Designing a nanobody against a Mycoplasmatota phosphotransferase

This site on a Mycoplasmatota phosphotransferase poses a mixed chemical problem. A strand bearing aromatic side chains lies beside a helix and loop rich in amides and charges, so a binder has to cover greasy surface while satisfying the polar groups it takes away from water. All structures and binding effects described here come from computation, and none has been measured.

Target sequence: MNFSVFPQNISALIKNPSLIYCGLHNCTFIAFYQGQKVQIRIAKNNFVDWQNEKNFIQNDPNFLFYQKGNYIKKWIEGQILDSKNLDFYIKKLFTELSNFHQRKNQKITKFDWQVNEIDDEKYKKLVQKYQFDPQVICHNDLQFKNIIVSKTNLYFIDFEWVRYNDPYFDYVSLHLNLGISADKIIKFFGLSTEKFSDFIYLYKIFTNFWNKKWYA

Starting nanobody: QVQLVESGGGLVQAGGSLRLSCAASGRSFSLNYMGWFRQAPGKEREFVAAIISIDSSTYYADSVKGRFTISRDNAKNTVYLQMNSLKPEDTAVYYCAATYVYTGEFGEDDFYYWGQGTQVTVSS

In silico complex, binder last:
Amino acid sequence: MNFSVFPQNISALIKNPSLIYCGLHNCTFIAFYQGQKVQIRIAKNNFVDWQNEKNFIQNDPNFLFYQKGNYIKKWIEGQILDSKNLDFYIKKLFTELSNFHQRKNQKITKFDWQVNEIDDEKYKKLVQKYQFDPQVICHNDLQFKNIIVSKTNLYFIDFEWVRYNDPYFDYVSLHLNLGISADKIIKFFGLSTEKFSDFIYLYKIFTNFWNKKWYA
Amino acid sequence: QVQLVESGGGLVQAGGSLRLSCAASGRSFSLNYMGWFRQAPGKEREFVAAIISIDSSTYYADSVKGRFTISRDNAKNTVYLQMNSLKPEDTAVYYCAATYVYTGEFGEDDFYYWGQGTQVTVSS
Repeated sequence: MNFSVFPQNISALIKNPSLIYCGLHNCTFIAFYQGQKVQIRIAKNNFVDWQNEKNFIQNDPNFLFYQKGNYIKKWIEGQILDSKNLDFYIKKLFTELSNFHQRKNQKITKFDWQVNEIDDEKYKKLVQKYQFDPQVICHNDLQFKNIIVSKTNLYFIDFEWVRYNDPYFDYVSLHLNLGISADKIIKFFGLSTEKFSDFIYLYKIFTNFWNKKWYA
Repeated sequence: QVQLVESGGGLVQAGGSLRLSCAASGRSFSLNYMGWFRQAPGKEREFVAAIISIDSSTYYADSVKGRFTISRDNAKNTVYLQMNSLKPEDTAVYYCAATYVYTGEFGEDDFYYWGQGTQVTVSS
């Protein structure tokens, strides 16, 4: 295991590292750091805006070291959320997402909906339609793999795509990625049915472009 | 959630000494990176000294090496800056800074929490 991306005084303190998985942008390890169980992430590229992620996690005491997408953070005990345990945690998920959206941080950048390569006229019209709606700090990558549950607790992880954005991007991802009924989401958050439907379209077009650009 | 309070500033003649203190309160256990910055009138705030909790390593700006000493009392979560052989160009507001996450860098962006500052004036 090569942890030379860390300063030498940091890498010397990493013990018994074991690879968990490698994705497109990073590899993740479990290890011990100064006797403490940790998650280690090694960035594979500079595609992600690491300065923005640094700004988001800077006041989180669970992060022990961070530099250019490489980090050491305290291990979160628990299980990844899945379809089997989702119903038990749904209310906690909704309340934690509300708490996430209430966070304030002036250093966090805005999500960029203006993608020149997207040549869909309905997409462009809907972006214009909602461009002045209130924005909040959004996770922007809500999937089962980014949500850990443990007893009564629920934790969002992987803040690479955190941006100020329309919260409907996160709300529709609960439906599209986790399979939660649109009616339940709309009712809990007091949402517009029209805007929710419009954001389903926006989400699908944007993520389809994103997947083609980076996975093709 | 973390408050930083500086003390020990004042007026001193060139060649004199002062000792600054910075007490951290609130959720202050886990502040892995603490340091001092200063800002002279009309100038940018600049790094002075830092200490990390991992191995107690200390870092100094070139302008203060050999004259200033940073130290930390981990039990009190308090950082000290001993300033010796003071010069008129050391006149500034001195700010305590701290953060949970060590980044290996010494910029303002690498520290999340900031004190209100204490004035140090060195007369010739």

Numbering runs sequentially along each chain, with no antibody scheme. The starting nanobody engages mainly through CDR3: its residues 101 to 103 follow the target strand around F65 and Y66, while its Y100 covers the target loop from N59 to P61. Each design is built on the current lead, initially this sequence, and compared with it.

The first design makes the CDR3 swap Y112D, and the predicted effect is strongly negative. The tyrosine lies against target Q58 and N59, whereas with aspartate the nanobody cannot be placed reliably. A short carboxylate is probably a poor cover for those amides.

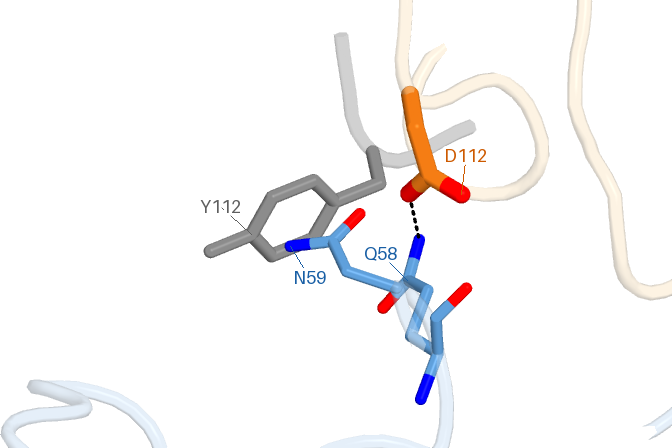
Y112D beside target Q58 and N59, with the old side chain gray, the new one orange and target residues blue. Only one of the repeated predictions is pictured each time, with dashes for its possible hydrogen bonds; the text counts only contacts that most of the models share.

Y112L, at the same position, comes out far behind in the prediction. Again no dependable pose emerges, which suggests that hydrophobicity alone cannot replace tyrosine's reach toward target Q58 and N59.

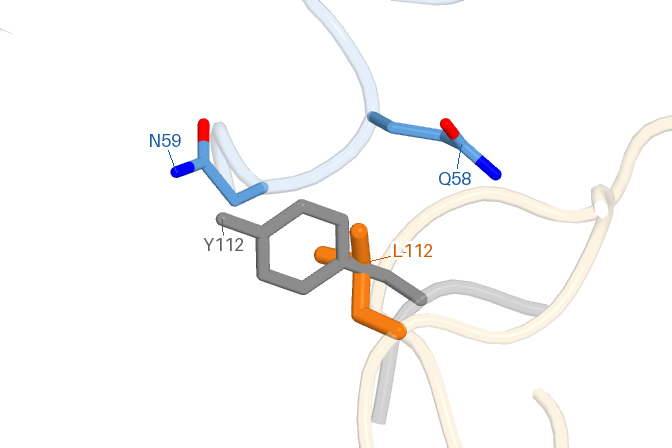
Y112L beside target Q58 and N59.

In CDR2, D55N is expected to reduce affinity. The aspartate only grazes target N9, and the asparagine holds no lasting contact. So faint an interaction hardly explains the loss.

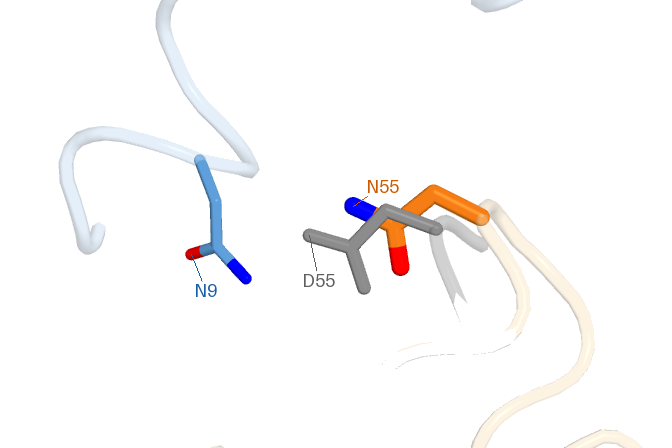
D55N near target N9.

T103H in CDR3 is computed to be highly unfavorable. The threonine's backbone hydrogen-bonds to target Q67. Histidine could in principle do the same, yet the pose becomes uncertain, perhaps because its ring fits poorly here.

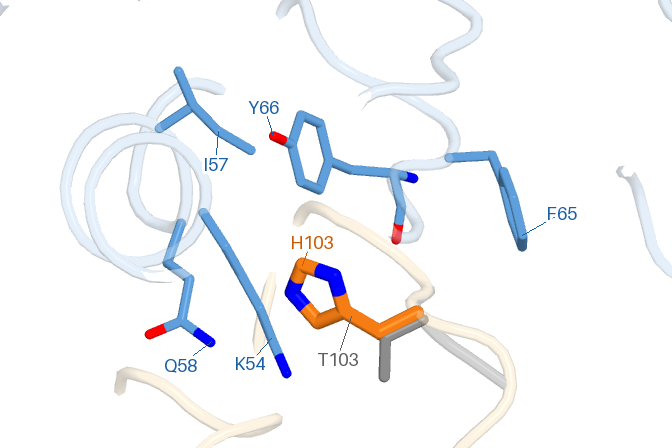
T103H among target K54, I57, Q58, F65 and Y66.

The next design combines S30E and N32Q in CDR1 with T99V in CDR3, and it comes out ahead in the prediction. Where serine had no stable partner, E30 rests on target P61 and forms a salt bridge with K74. Binder V99 trades a hydrogen bond to the backbone of target Q58 for packing against that residue, and position 32 still just brushes target L64. The new charge pair is a plausible cause, though no swap is tested alone. All three are carried forward.

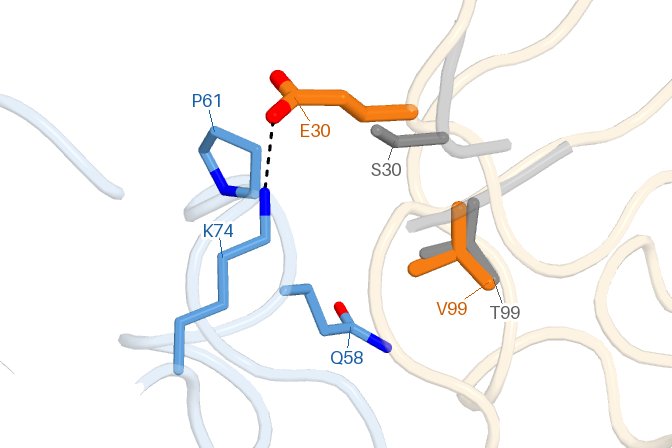
S30E and T99V with target Q58, P61 and K74.

Together, the CDR3 swaps V99T, Y100Q, D109S and F111Y are far inferior by the score. Binder Q100 hydrogen-bonds to the backbone of target D60 and still meets P61, but gives up the ring's broader coverage of the loop. Position 99 loosens from target Q58 and binder E30 loses its salt bridge, while 109 and 111 change little. One added bond at the loop apparently cannot repay these losses.

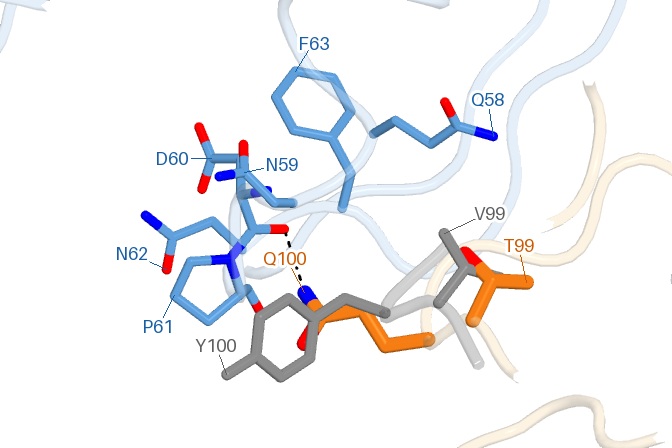
Y100Q and V99T against the target segment from Q58 to F63.

With I54A in CDR2 and D110E and Y112D in CDR3, the predicted effect is strongly negative. In the current lead, I54 contacts target L13, Y33 and Q34, and D110 pairs with target K54. The variant has no trustworthy pose to compare. Y112D does this by itself, so we learn little about its companions.

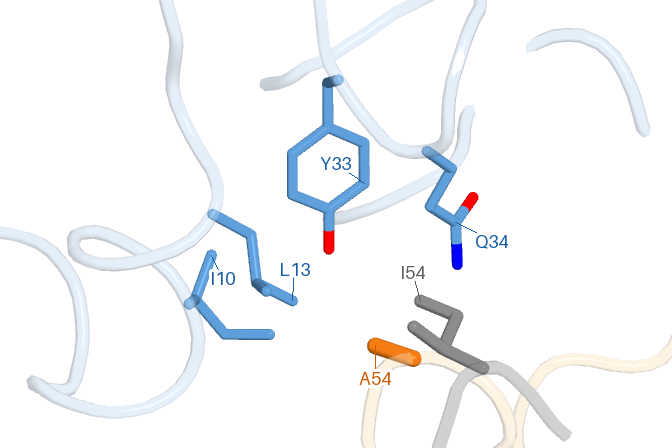
I54A with target I10, L13, Y33 and Q34.

V101T in CDR3 leaves the prediction essentially unchanged. Threonine, close to valine in shape, stays against target I57, F63, F65 and Y66, drops the Q58 contact and hydrogen-bonds to the F63 backbone. That bond may just cover the cost of burying a hydroxyl. The current lead keeps valine.

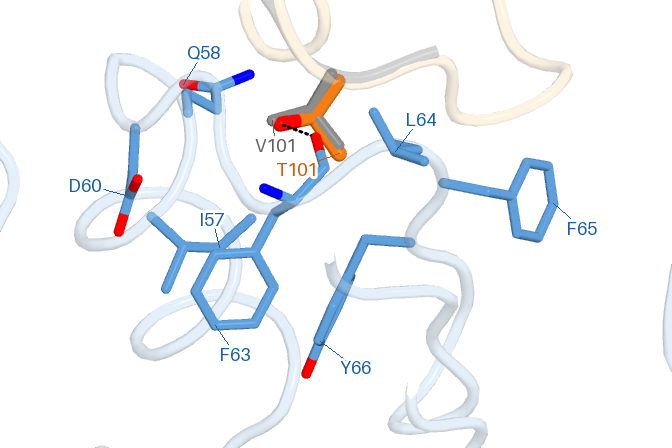
V101T among target I57, Q58, F63, F65 and Y66.

Y100L is expected to reduce affinity sharply. Leucine still reaches target N59 and P61 but misses D60. Binder E30 also loses target P61 and K74, and binder I54 leaves target Y33, so the aromatic ring seems to help seat the other loops.

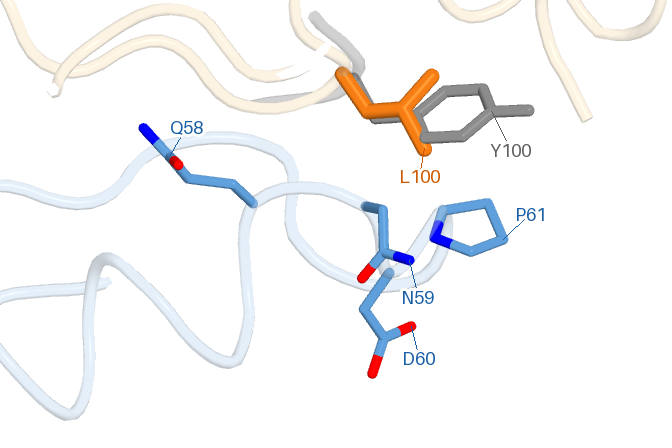
Y100L against target Q58, N59, D60 and P61.

A design carrying E30V in CDR1 with Y102V and E105L in CDR3 falls far behind in the prediction. Binder V30 loses both target P61 and the salt bridge to K74. V102 retains the backbone pairing with target L64 and Y66 and the contact with F65, but no longer reaches I10. Position 105 stays marginal. Strand pairing alone appears insufficient, though the blame cannot be divided.

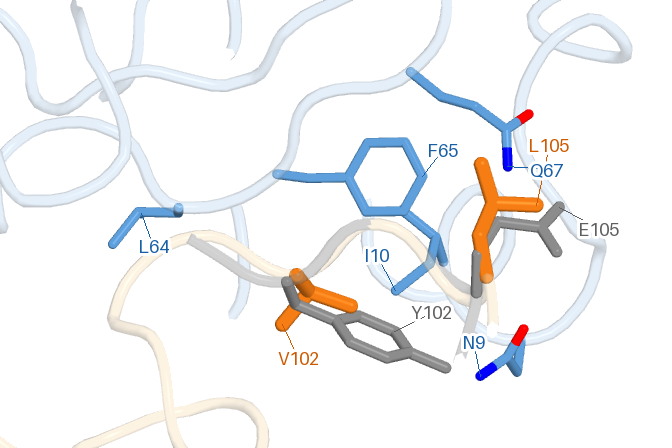
Y102V and E105L with target N9, I10, L64, F65 and Q67.

S28A, I54P, V101T and D110E, spread over all three CDRs, are computed to be favorable. Binder P54 sits on target I10 and Y33, giving up isoleucine's contacts with L13 and Q34. T101 now hydrogen-bonds to the backbones of target Q58 and F63, E110 preserves the salt bridge to target K54, and A28 stays out of contact. Elsewhere, binder Q32 and Y113 gain hydrogen bonds to target Q34 and N59, respectively. Since V101T alone is neutral, the gain probably needs the other swaps, perhaps through a small reseating. This becomes the current lead.

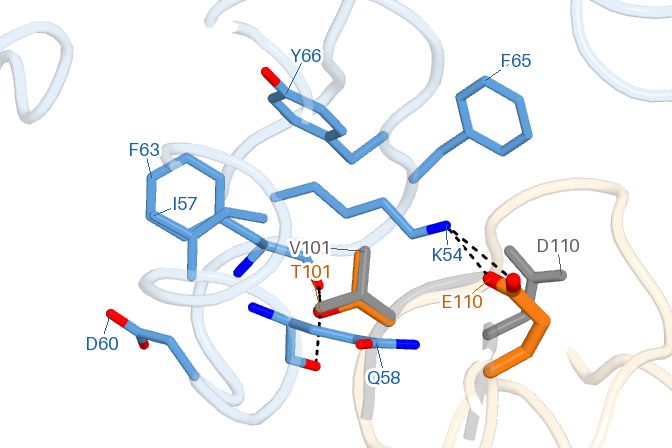
V101T and D110E with target K54, Q58, F63, F65 and Y66.

R27N in CDR1 comes out level by the score and is not kept. Arginine's contact with target P61 dwindles with asparagine, while binder T101 gains a bond to the backbone of target I57. The changes may cancel, or both may be minor.

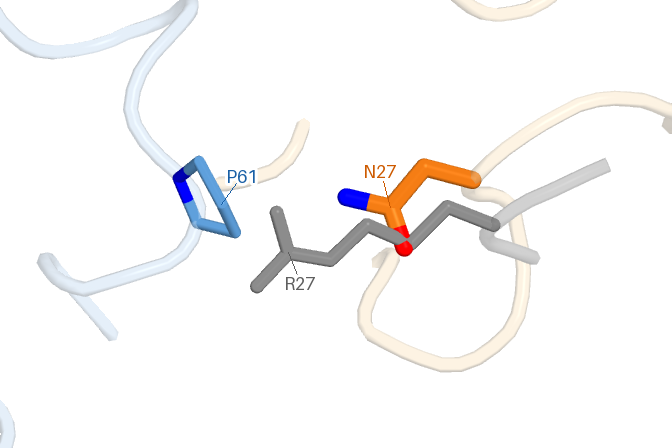
R27N beside target P61.

Q32K, I52V and Y112D, one in each CDR, have a strongly negative predicted effect. No reliable pose remains, so the fate of binder Q32's bond to target Q34 cannot be read. Position 52 was only at the fringe of the interface, and Y112D could again account for the result.

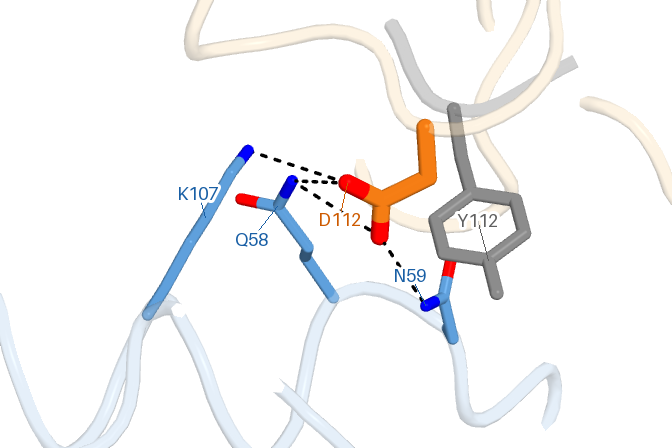
Y112D near target Q58, N59 and K107.

Combining R27Y, I52L, Y100R and Y112V gives a design that is far inferior by the score. Three side chains that rest on the target's N59 to P61 loop change at once, which is a likely cause, but the modelled complex is too uncertain to show new contacts.

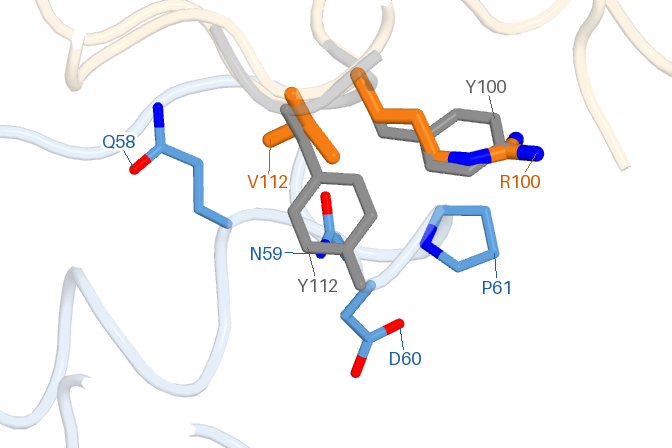
Y100R and Y112V with target Q58, N59, D60 and P61.

Y33V, in the binder's CDR1, is expected to enhance affinity. Neither side chain holds a steady contact with the target, so contacts do not explain the gain. An effect on how the nanobody's loops sit is possible. The swap joins the current lead.

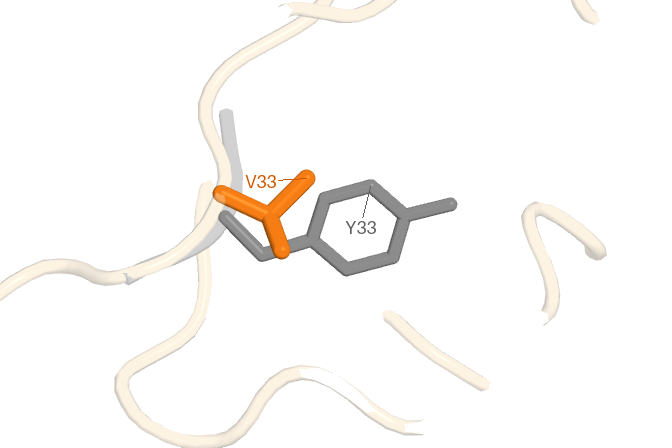
Binder swap Y33V, with no target residue close enough to draw.

E30R in CDR1, S57L in CDR2, and T103Y and D109L in CDR3 are together computed to be highly unfavorable. Binder R30 puts a positive charge beside target K74, where glutamate made a salt bridge. L57 gains packing on target N9 and Y103 adds contacts with target Y66 and N59, while L109 has no stable partner. Charge repulsion may outweigh the added contacts, although a ring at 103 is also suspect after T103H.

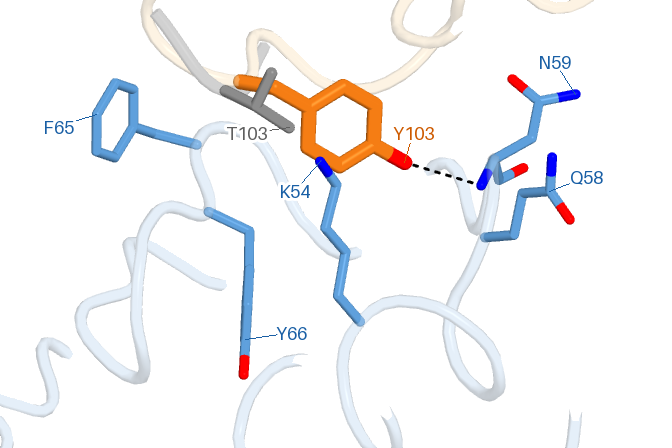
T103Y among target K54, Q58, N59, F65 and Y66.

G104W in CDR3 comes out behind in the prediction. Glycine only skims target F65 and Q67, whereas tryptophan lies against both and reaches P7. However, binder T103 loses its backbone bond to target Q67, suggesting that the bulk, or the loss of glycine's flexibility, shifts the loop.

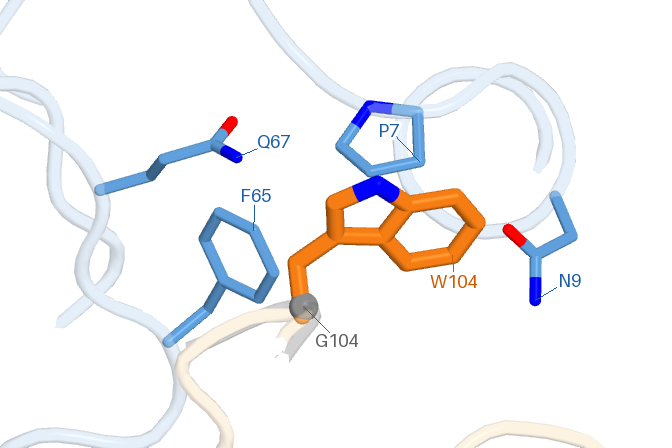
G104W with target P7, N9, F65 and Q67.

For the CDR3 swaps Y100F, E110D, Y112K and Y113G, the predicted effect is about neutral. Binder F100 keeps a ring on target N59 and P61, and D110 still pairs with target K54. K112 lies along target Q58 and N59 despite the like charge of nearby K107, so its long chain may supply reach that aspartate and leucine lack. G113 loses target N59, possibly offset by a new salt bridge from binder D109 to target K107. The current lead stands.

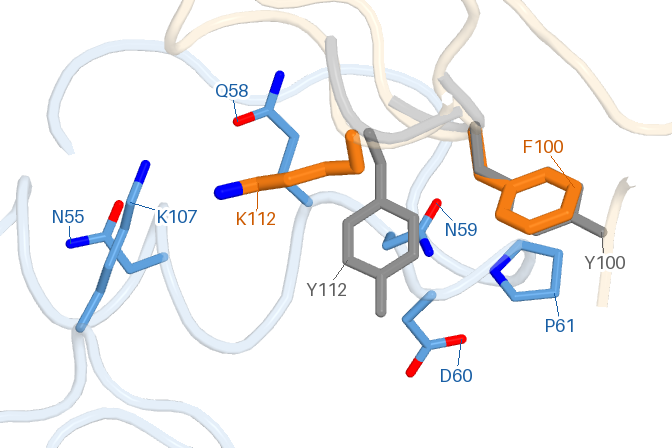
Y100F and Y112K with target Q58, N59, D60, P61 and K107.

The best design overall carries S28A, S30E, N32Q, Y33V, I54P, T99V, V101T and D110E. It comes out far ahead of the start in the prediction, with a confidently modelled interface.

Final nanobody: QVQLVESGGGLVQAGGSLRLSCAASGRAFELQVMGWFRQAPGKEREFVAAIISPDSSTYYADSVKGRFTISRDNAKNTVYLQMNSLKPEDTAVYYCAAVYTYTGEFGEDEFYYWGQGTQVTVSS

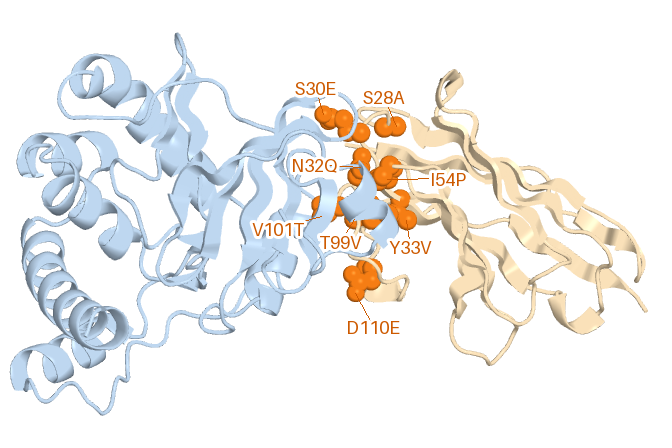
The final complex, with the target pale blue, the binder pale orange and side chains that differ from the start as orange spheres.

The predictions favor a binder whose CDR3 pairs backbone to backbone with target L64 and Y66, with Y102 also covering target I10 and F65. Around that tyrosine they prefer compact residues: valine or threonine at 101, threonine at 103 and glycine at 104. Against the target's Q58 to P61 stretch, they favor an aromatic ring at binder 100 and tyrosine at 112, where lysine is tolerated in one combination. Acidic residues at binder 30 and 110 complement target K74 and K54. Binder Q32, P54 and D55 extend the interface toward target Q34, Y33 and N9, and valine is preferred to tyrosine at binder 33 for reasons the contacts leave open. The changes to avoid, by these predictions, are aspartate or leucine at 112, loss of the ring at 100, bulky rings at 103 or 104 and, less certainly, a positive charge facing target K74.